# Redesigning a nanobody against a Halomonadaceae DDE-type integrase/transposase/recombinase

Target sequence: MTTRPDDRWATNLTHVWCGKDRRASLAVIIDCCTREILAWRLSDNGSSKTAEAALEEVLVYRFGALGRIHLPLALRSENSLVFISRHYTAIVKAYGLTQEFTTPYKPEQN

Starting nanobody, numbered sequentially: DVQLVESGGGSVQAGGSLRLSCAASGRTSSIVLMAWFRQAPGKEREFVVAIIPIIDLISYADSVKGRFTISVDNAKDTVYLQMNSLKPEDTAVYYCAAGLEGRGVIDRNMYWGLGTQVTVSS

All structures and binding effects described here were computed, and none has been tested experimentally.

## Round 1: E101V/D107S

In the nanobody's CDR3, E101 formed a salt bridge with target R22, while D107 packed on target Y61 close to the like-charged E36. Replacing both was predicted to be neutral. V101 packed on target L42 instead, and S107 only grazed E36. Relief of charge repulsion may have offset the lost salt bridge, but the starting design remained the template.

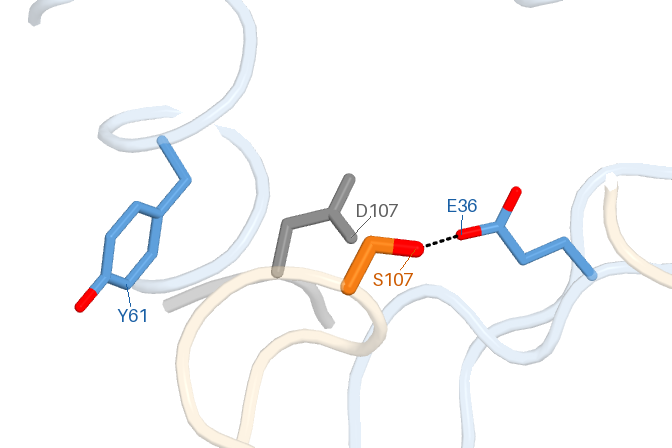
D107S beside target E36 and Y61, with the old side chain in gray, the new one in orange and the target in blue. Only one of the repeated predictions is pictured each time, with dashes for its possible hydrogen bonds; the description keeps to bonds found in a majority of the models.

## Round 2: S59D/G104V

S59 in CDR2 hydrogen-bonded to the backbone of target R35, and G104 in CDR3 paired backbone to backbone with target W40. This pair was predicted to be strongly deleterious, and the model could not place the nanobody reliably. Valine may have crowded the close approach to the target strand, or aspartate may have been a poor partner for the R35 backbone.

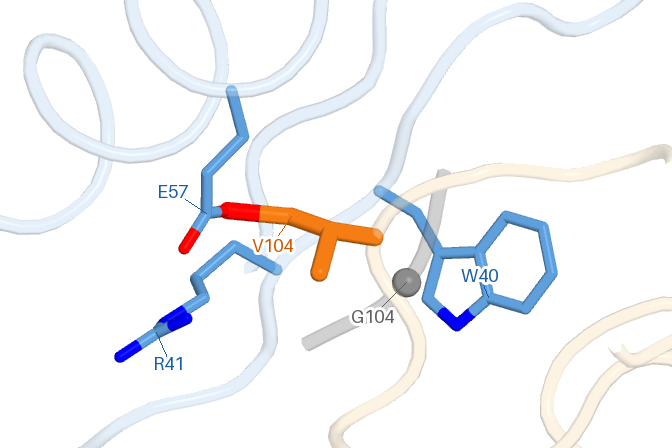
G104V near target W40, R41 and E57.

## Round 3: I55Q

I55 in CDR2 rested on target T14 and L26. The prediction for glutamine was strongly deleterious, even though Q55 kept that packing, reached V28, and hydrogen-bonded to N12, T14 and the L26 backbone. Burying a polar amide on this largely hydrophobic surface may have cost more than the new bonds repaid.

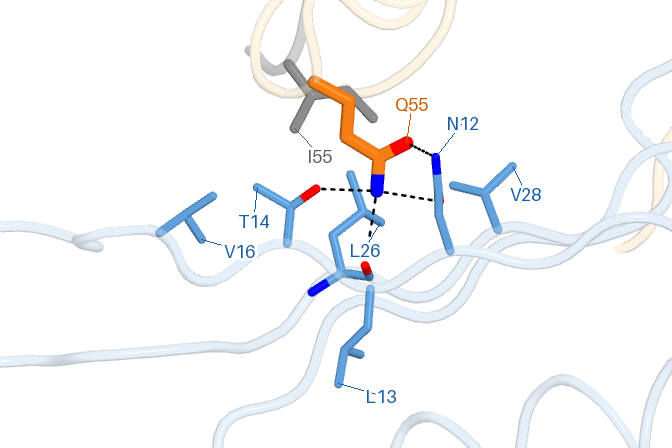
I55Q among target N12, T14, V16, L26 and V28.

## Round 4: R103T

R103 in CDR3 made a salt bridge with target E57 but also lay against the positively charged target R41. Threonine was predicted to be neutral, leaving the template unchanged. T103 packed on both residues and hydrogen-bonded to R41, while nanobody R108 picked up a salt bridge with E57, plausibly compensating for the lost one.

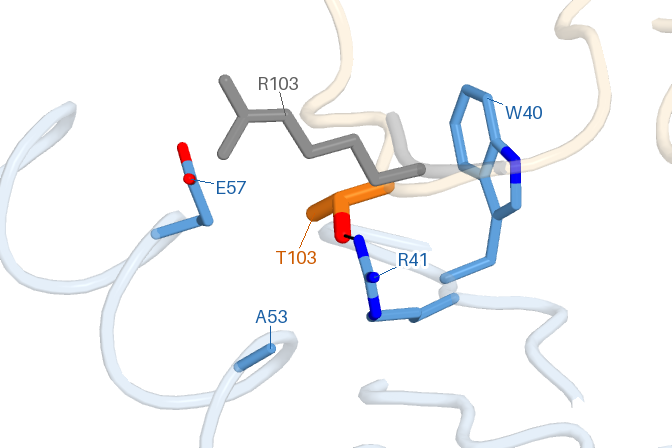
R103T with target R41 and E57.

## Round 5: R103S/N109D

R103, between target R41 and E57, was replaced again, this time along with CDR3's N109, which only brushed target W40. The combination was predicted to be beneficial and became the template.

S103 hydrogen-bonded to both R41 and E57, nanobody R108 again bridged to E57, and D109 had no persistent target contact. Threonine had also removed the repulsion with R41, without a net gain, so the difference may have come from serine's extra hydrogen bond, from D109, or from both.

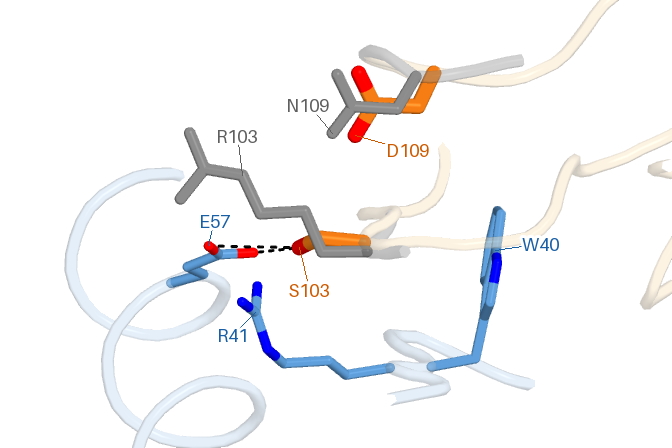
R103S/N109D near target W40, R41 and E57.

## Round 6: M110Q

M110 in CDR3 packed on target W40. Glutamine here was predicted to be beneficial and was carried forward.

Q110 still lay on W40, and the contacts changed elsewhere. Nanobody V32 and E101 gained packing on target L42, E101 recovered its salt bridge with R22, and S103 let go of R41. The benefit may therefore have come from a subtle resettling of the loops.

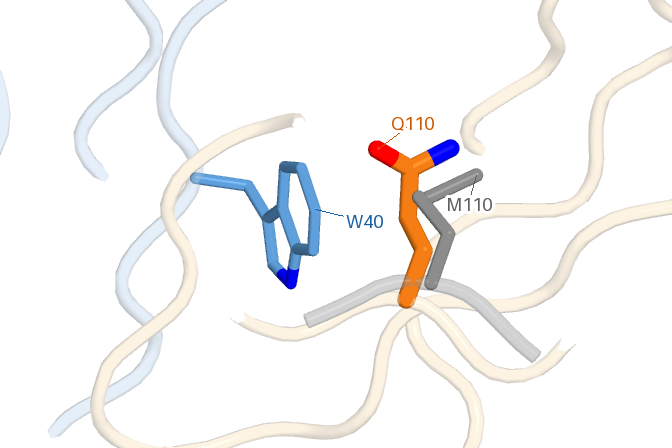
M110Q against target W40.

## Round 7: L33F

L33 in CDR1 sat against target I37 and W40. Enlarging it to phenylalanine was predicted to be deleterious. F33 touched the same residues, but nanobody Q110 lost W40 as D109 moved onto it, and S103 returned to R41. The ring probably disturbed a space that leucine already filled well.

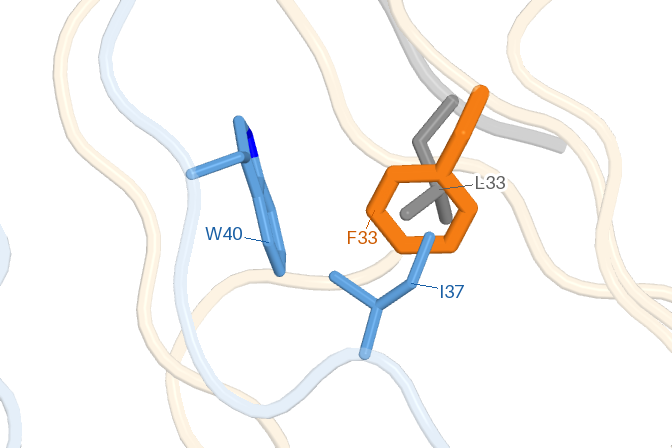
L33F beside target I37 and W40.

## Round 8: A50V/R108L

A50 in CDR2 packed on target I37, while R108 in CDR3 bridged to target E57 and lay on Y61. Together, the substitutions were predicted to be strongly deleterious, and no trustworthy binding pose emerged. Leucine could not supply the salt bridge, and valine may have been too bulky beside I37. Either could have been responsible.

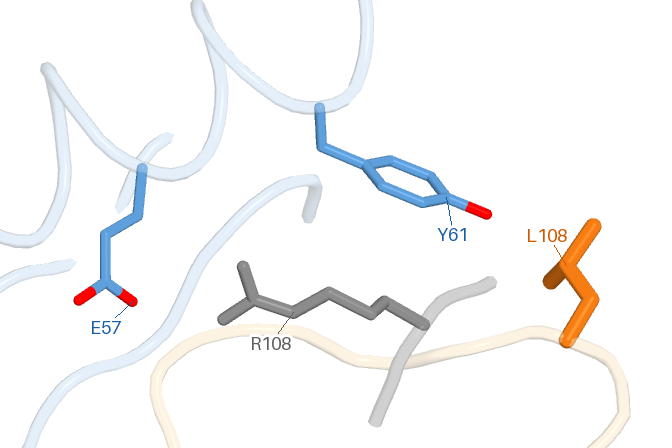
R108L laid onto the earlier design's pose, with target E57 and Y61.

## Round 9: L100F

L100 in CDR3 hydrogen-bonded to target W40 through its own backbone. Phenylalanine came out as neutral in the prediction and was not kept. The bond persisted, as might be expected of a contact that did not involve the side chain.

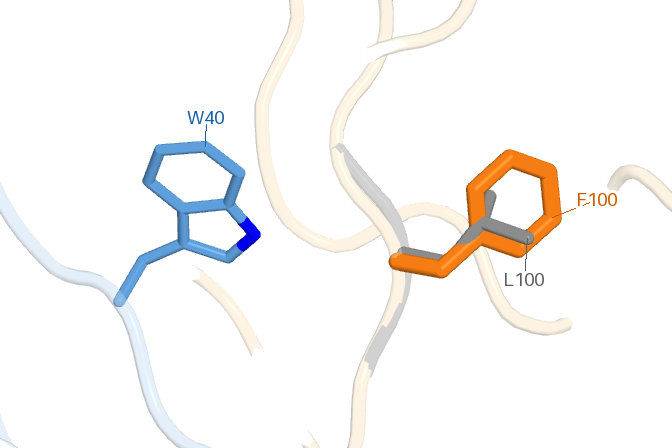
L100F next to target W40.

## Round 10: E101Y

Nanobody E101 now both paired with target R22 and packed on L42. A strongly deleterious effect was predicted for tyrosine.

Y101 kept L42 but lost the salt bridge. Nanobody V32 also left L42, Q110 left W40, and S103 regained R41. Valine had given up the same bridge at no net cost in round 1, albeit alongside D107S and on another template, so the ring's bulk may have mattered as well as the missing charge.

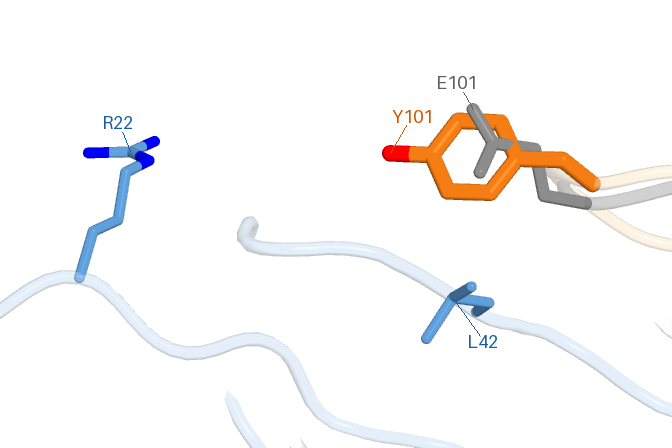
E101Y with target R22 and L42.

## Round 11: I106L/D107Y

In CDR3, I106 packed on target E36 and L38 and paired with the L38 backbone, while D107 touched target Y61. The double substitution was predicted to be beneficial, making it the new template.

L106 preserved those contacts and extended to I37 and W40. Y107 hydrogen-bonded to E36 and packed on both E36 and Y61. Fuller hydrophobic packing and the removal of an acid near E36 could each have helped, though neither substitution was tried alone.

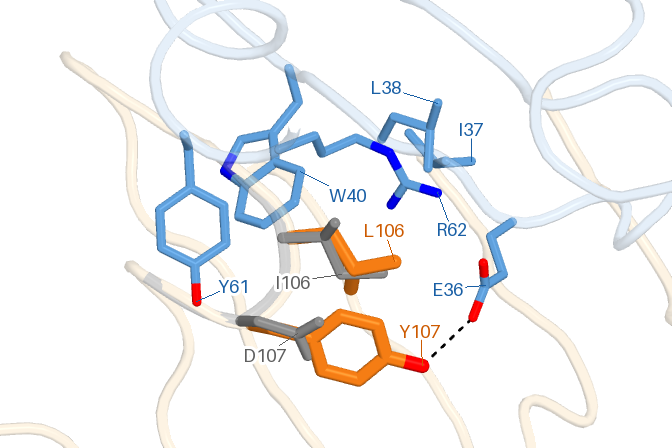
I106L/D107Y with target E36, I37, L38, W40 and Y61.

## Round 12: Y107R

The newly installed Y107 engaged target E36 and Y61. Swapping it for arginine was predicted to be deleterious. R107 formed a salt bridge with E36 and stayed on Y61, but no longer packed on E36. Tyrosine's combination of a flat ring and a hydrogen bond apparently suited this spot better than a complementary charge.

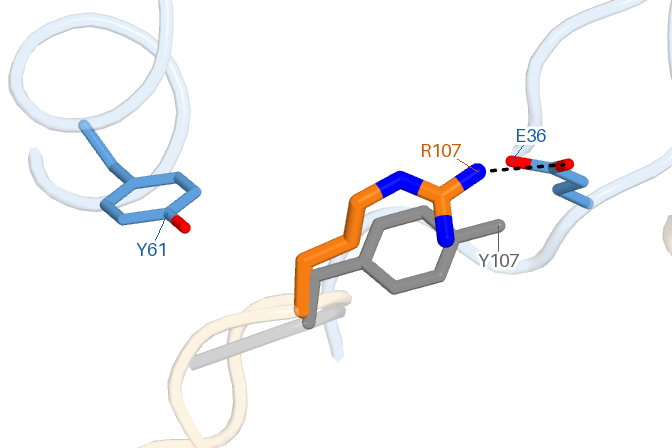
Y107R beside target E36 and Y61.

## Round 13: G99E/L100P

G99 in CDR3 made only glancing contact with target W40, to which the L100 backbone was hydrogen-bonded. Changing both was predicted to be strongly deleterious.

E99 gained a hydrogen bond to W40, but P100 lost its own. Nanobody I52 shifted from target V28 to W40, while V32 lost L42 and L57 lost I30. Proline lacks a backbone NH and glutamate is less flexible than glycine, so either could have distorted the loop.

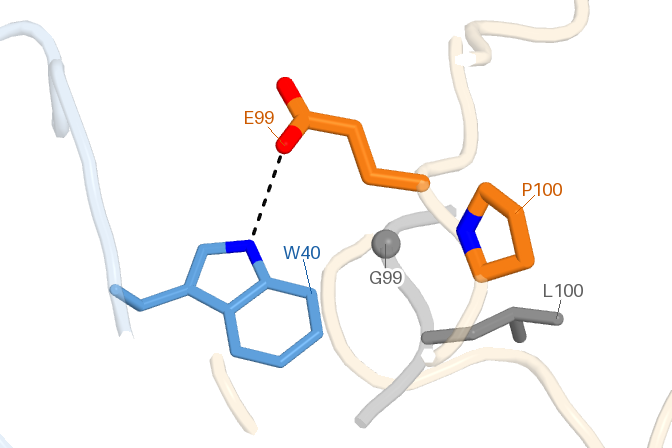
G99E/L100P at target W40.

## Round 14: I54M

I54 in CDR2 packed on target V16. The predicted effect of methionine was neutral, and the template kept isoleucine. M54 also reached L26 and L42, but the cost of ordering a more flexible side chain may have cancelled that gain.

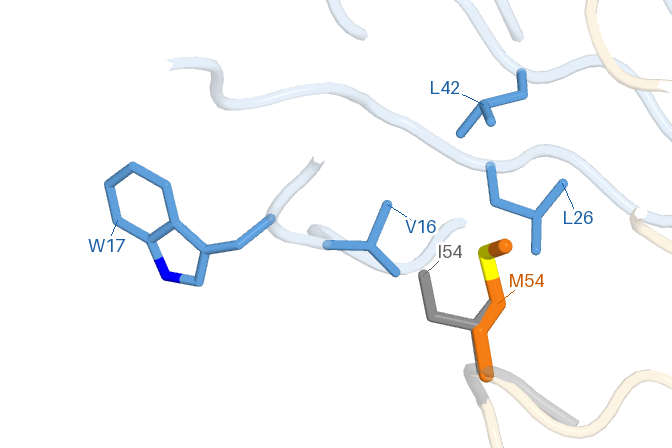
I54M near target V16, L26 and L42.

## Round 15: Q110F

Nanobody Q110 lay against target W40. Placing phenylalanine there was predicted to be deleterious. F110 still packed on W40 and nanobody S103 regained R41, but V32 and E101 lost target L42, and L106 lost I37. This largely reversed the rearrangement of round 6, suggesting that glutamine supported the neighboring contacts better than either hydrophobic residue.

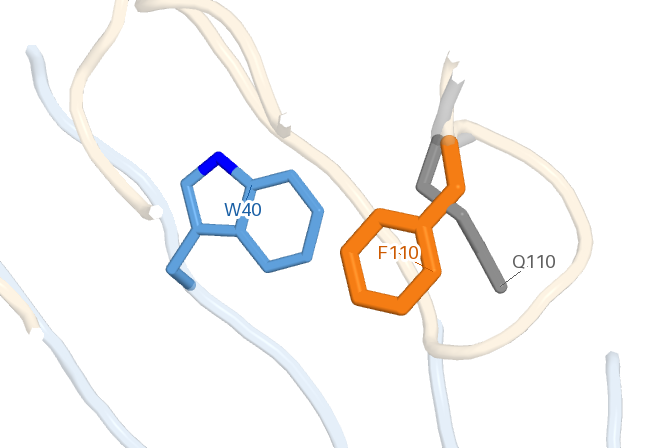
Q110F against target W40.

## Round 16: I55V/S59G

In CDR2, I55 covered target T14 and L26, and S59 bonded to the target's R35 backbone. Shortening both was predicted to be deleterious. V55 retained only L26 and G59 scarcely reached R35, although nanobody L57 gained target I37. Lost packing and the missing hydrogen bond were both plausible causes.

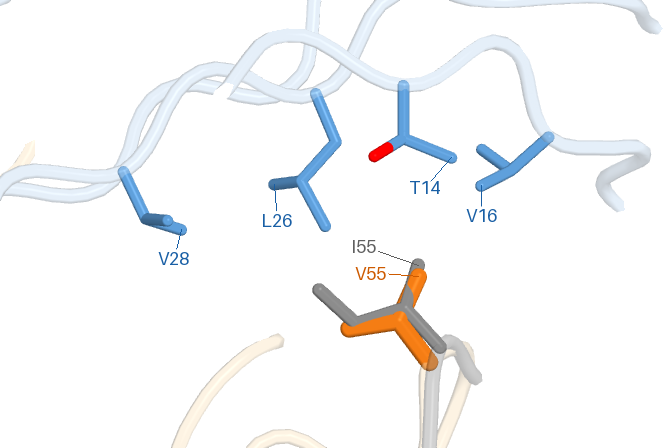
I55V with target T14, V16, L26 and V28.

## The final design

The best design was the round 11 template, carrying R103S/I106L/D107Y/N109D/M110Q. Its interface was modeled with confidence, and its predicted binding was far better than that of the starting nanobody.

Final sequence: DVQLVESGGGSVQAGGSLRLSCAASGRTSSIVLMAWFRQAPGKEREFVVAIIPIIDLISYADSVKGRFTISVDNAKDTVYLQMNSLKPEDTAVYYCAAGLEGSGVLYRDQYWGLGTQVTVSS

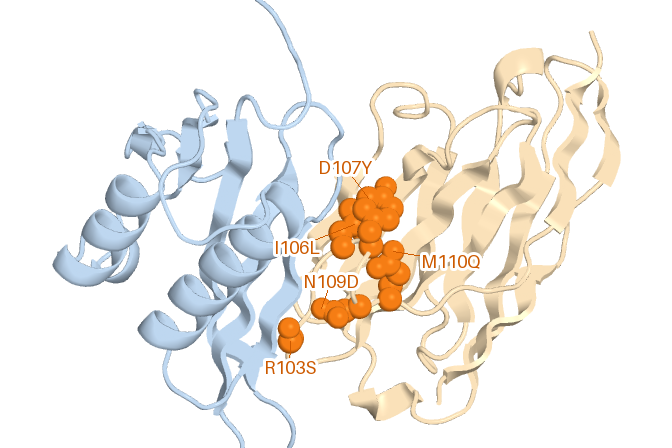
The final complex, with the target in pale blue, the nanobody in pale orange and the substituted side chains as orange spheres.

## What this target wants from a binder

The predictions favored a CDR3 that paired with the target's L38–W40 strand through the backbones of G104 and L106, with another backbone bond from position 100 to W40. Around this core, the best design placed hydrophobic V105 on the target helix bearing E57, V58 and Y61, and tyrosine at 107 against E36 and Y61. It used small, polar S103 and positive R108 at target E57, negative E101 at R22, and glutamine at 110 on W40.

The other loops supplied mostly aliphatic packing, with nanobody V32, L33, A50, I52, I54, I55 and L57 covering the target's hydrophobic strands and I37. Framework F47 rested on target R35 and E36, and S59 bonded to the R35 backbone.

The predictions argued against aromatic rings at nanobody positions 33, 101 and 110, glutamine at 55, and arginine in place of Y107. Changes to A50, S59, G99, G104 and R108, and proline at 100, also called for caution, though each appeared only in deleterious pairs. Extra hydrogen bonds or salt bridges were not enough on their own, and the favored designs kept both the backbone pairing and the packing around it.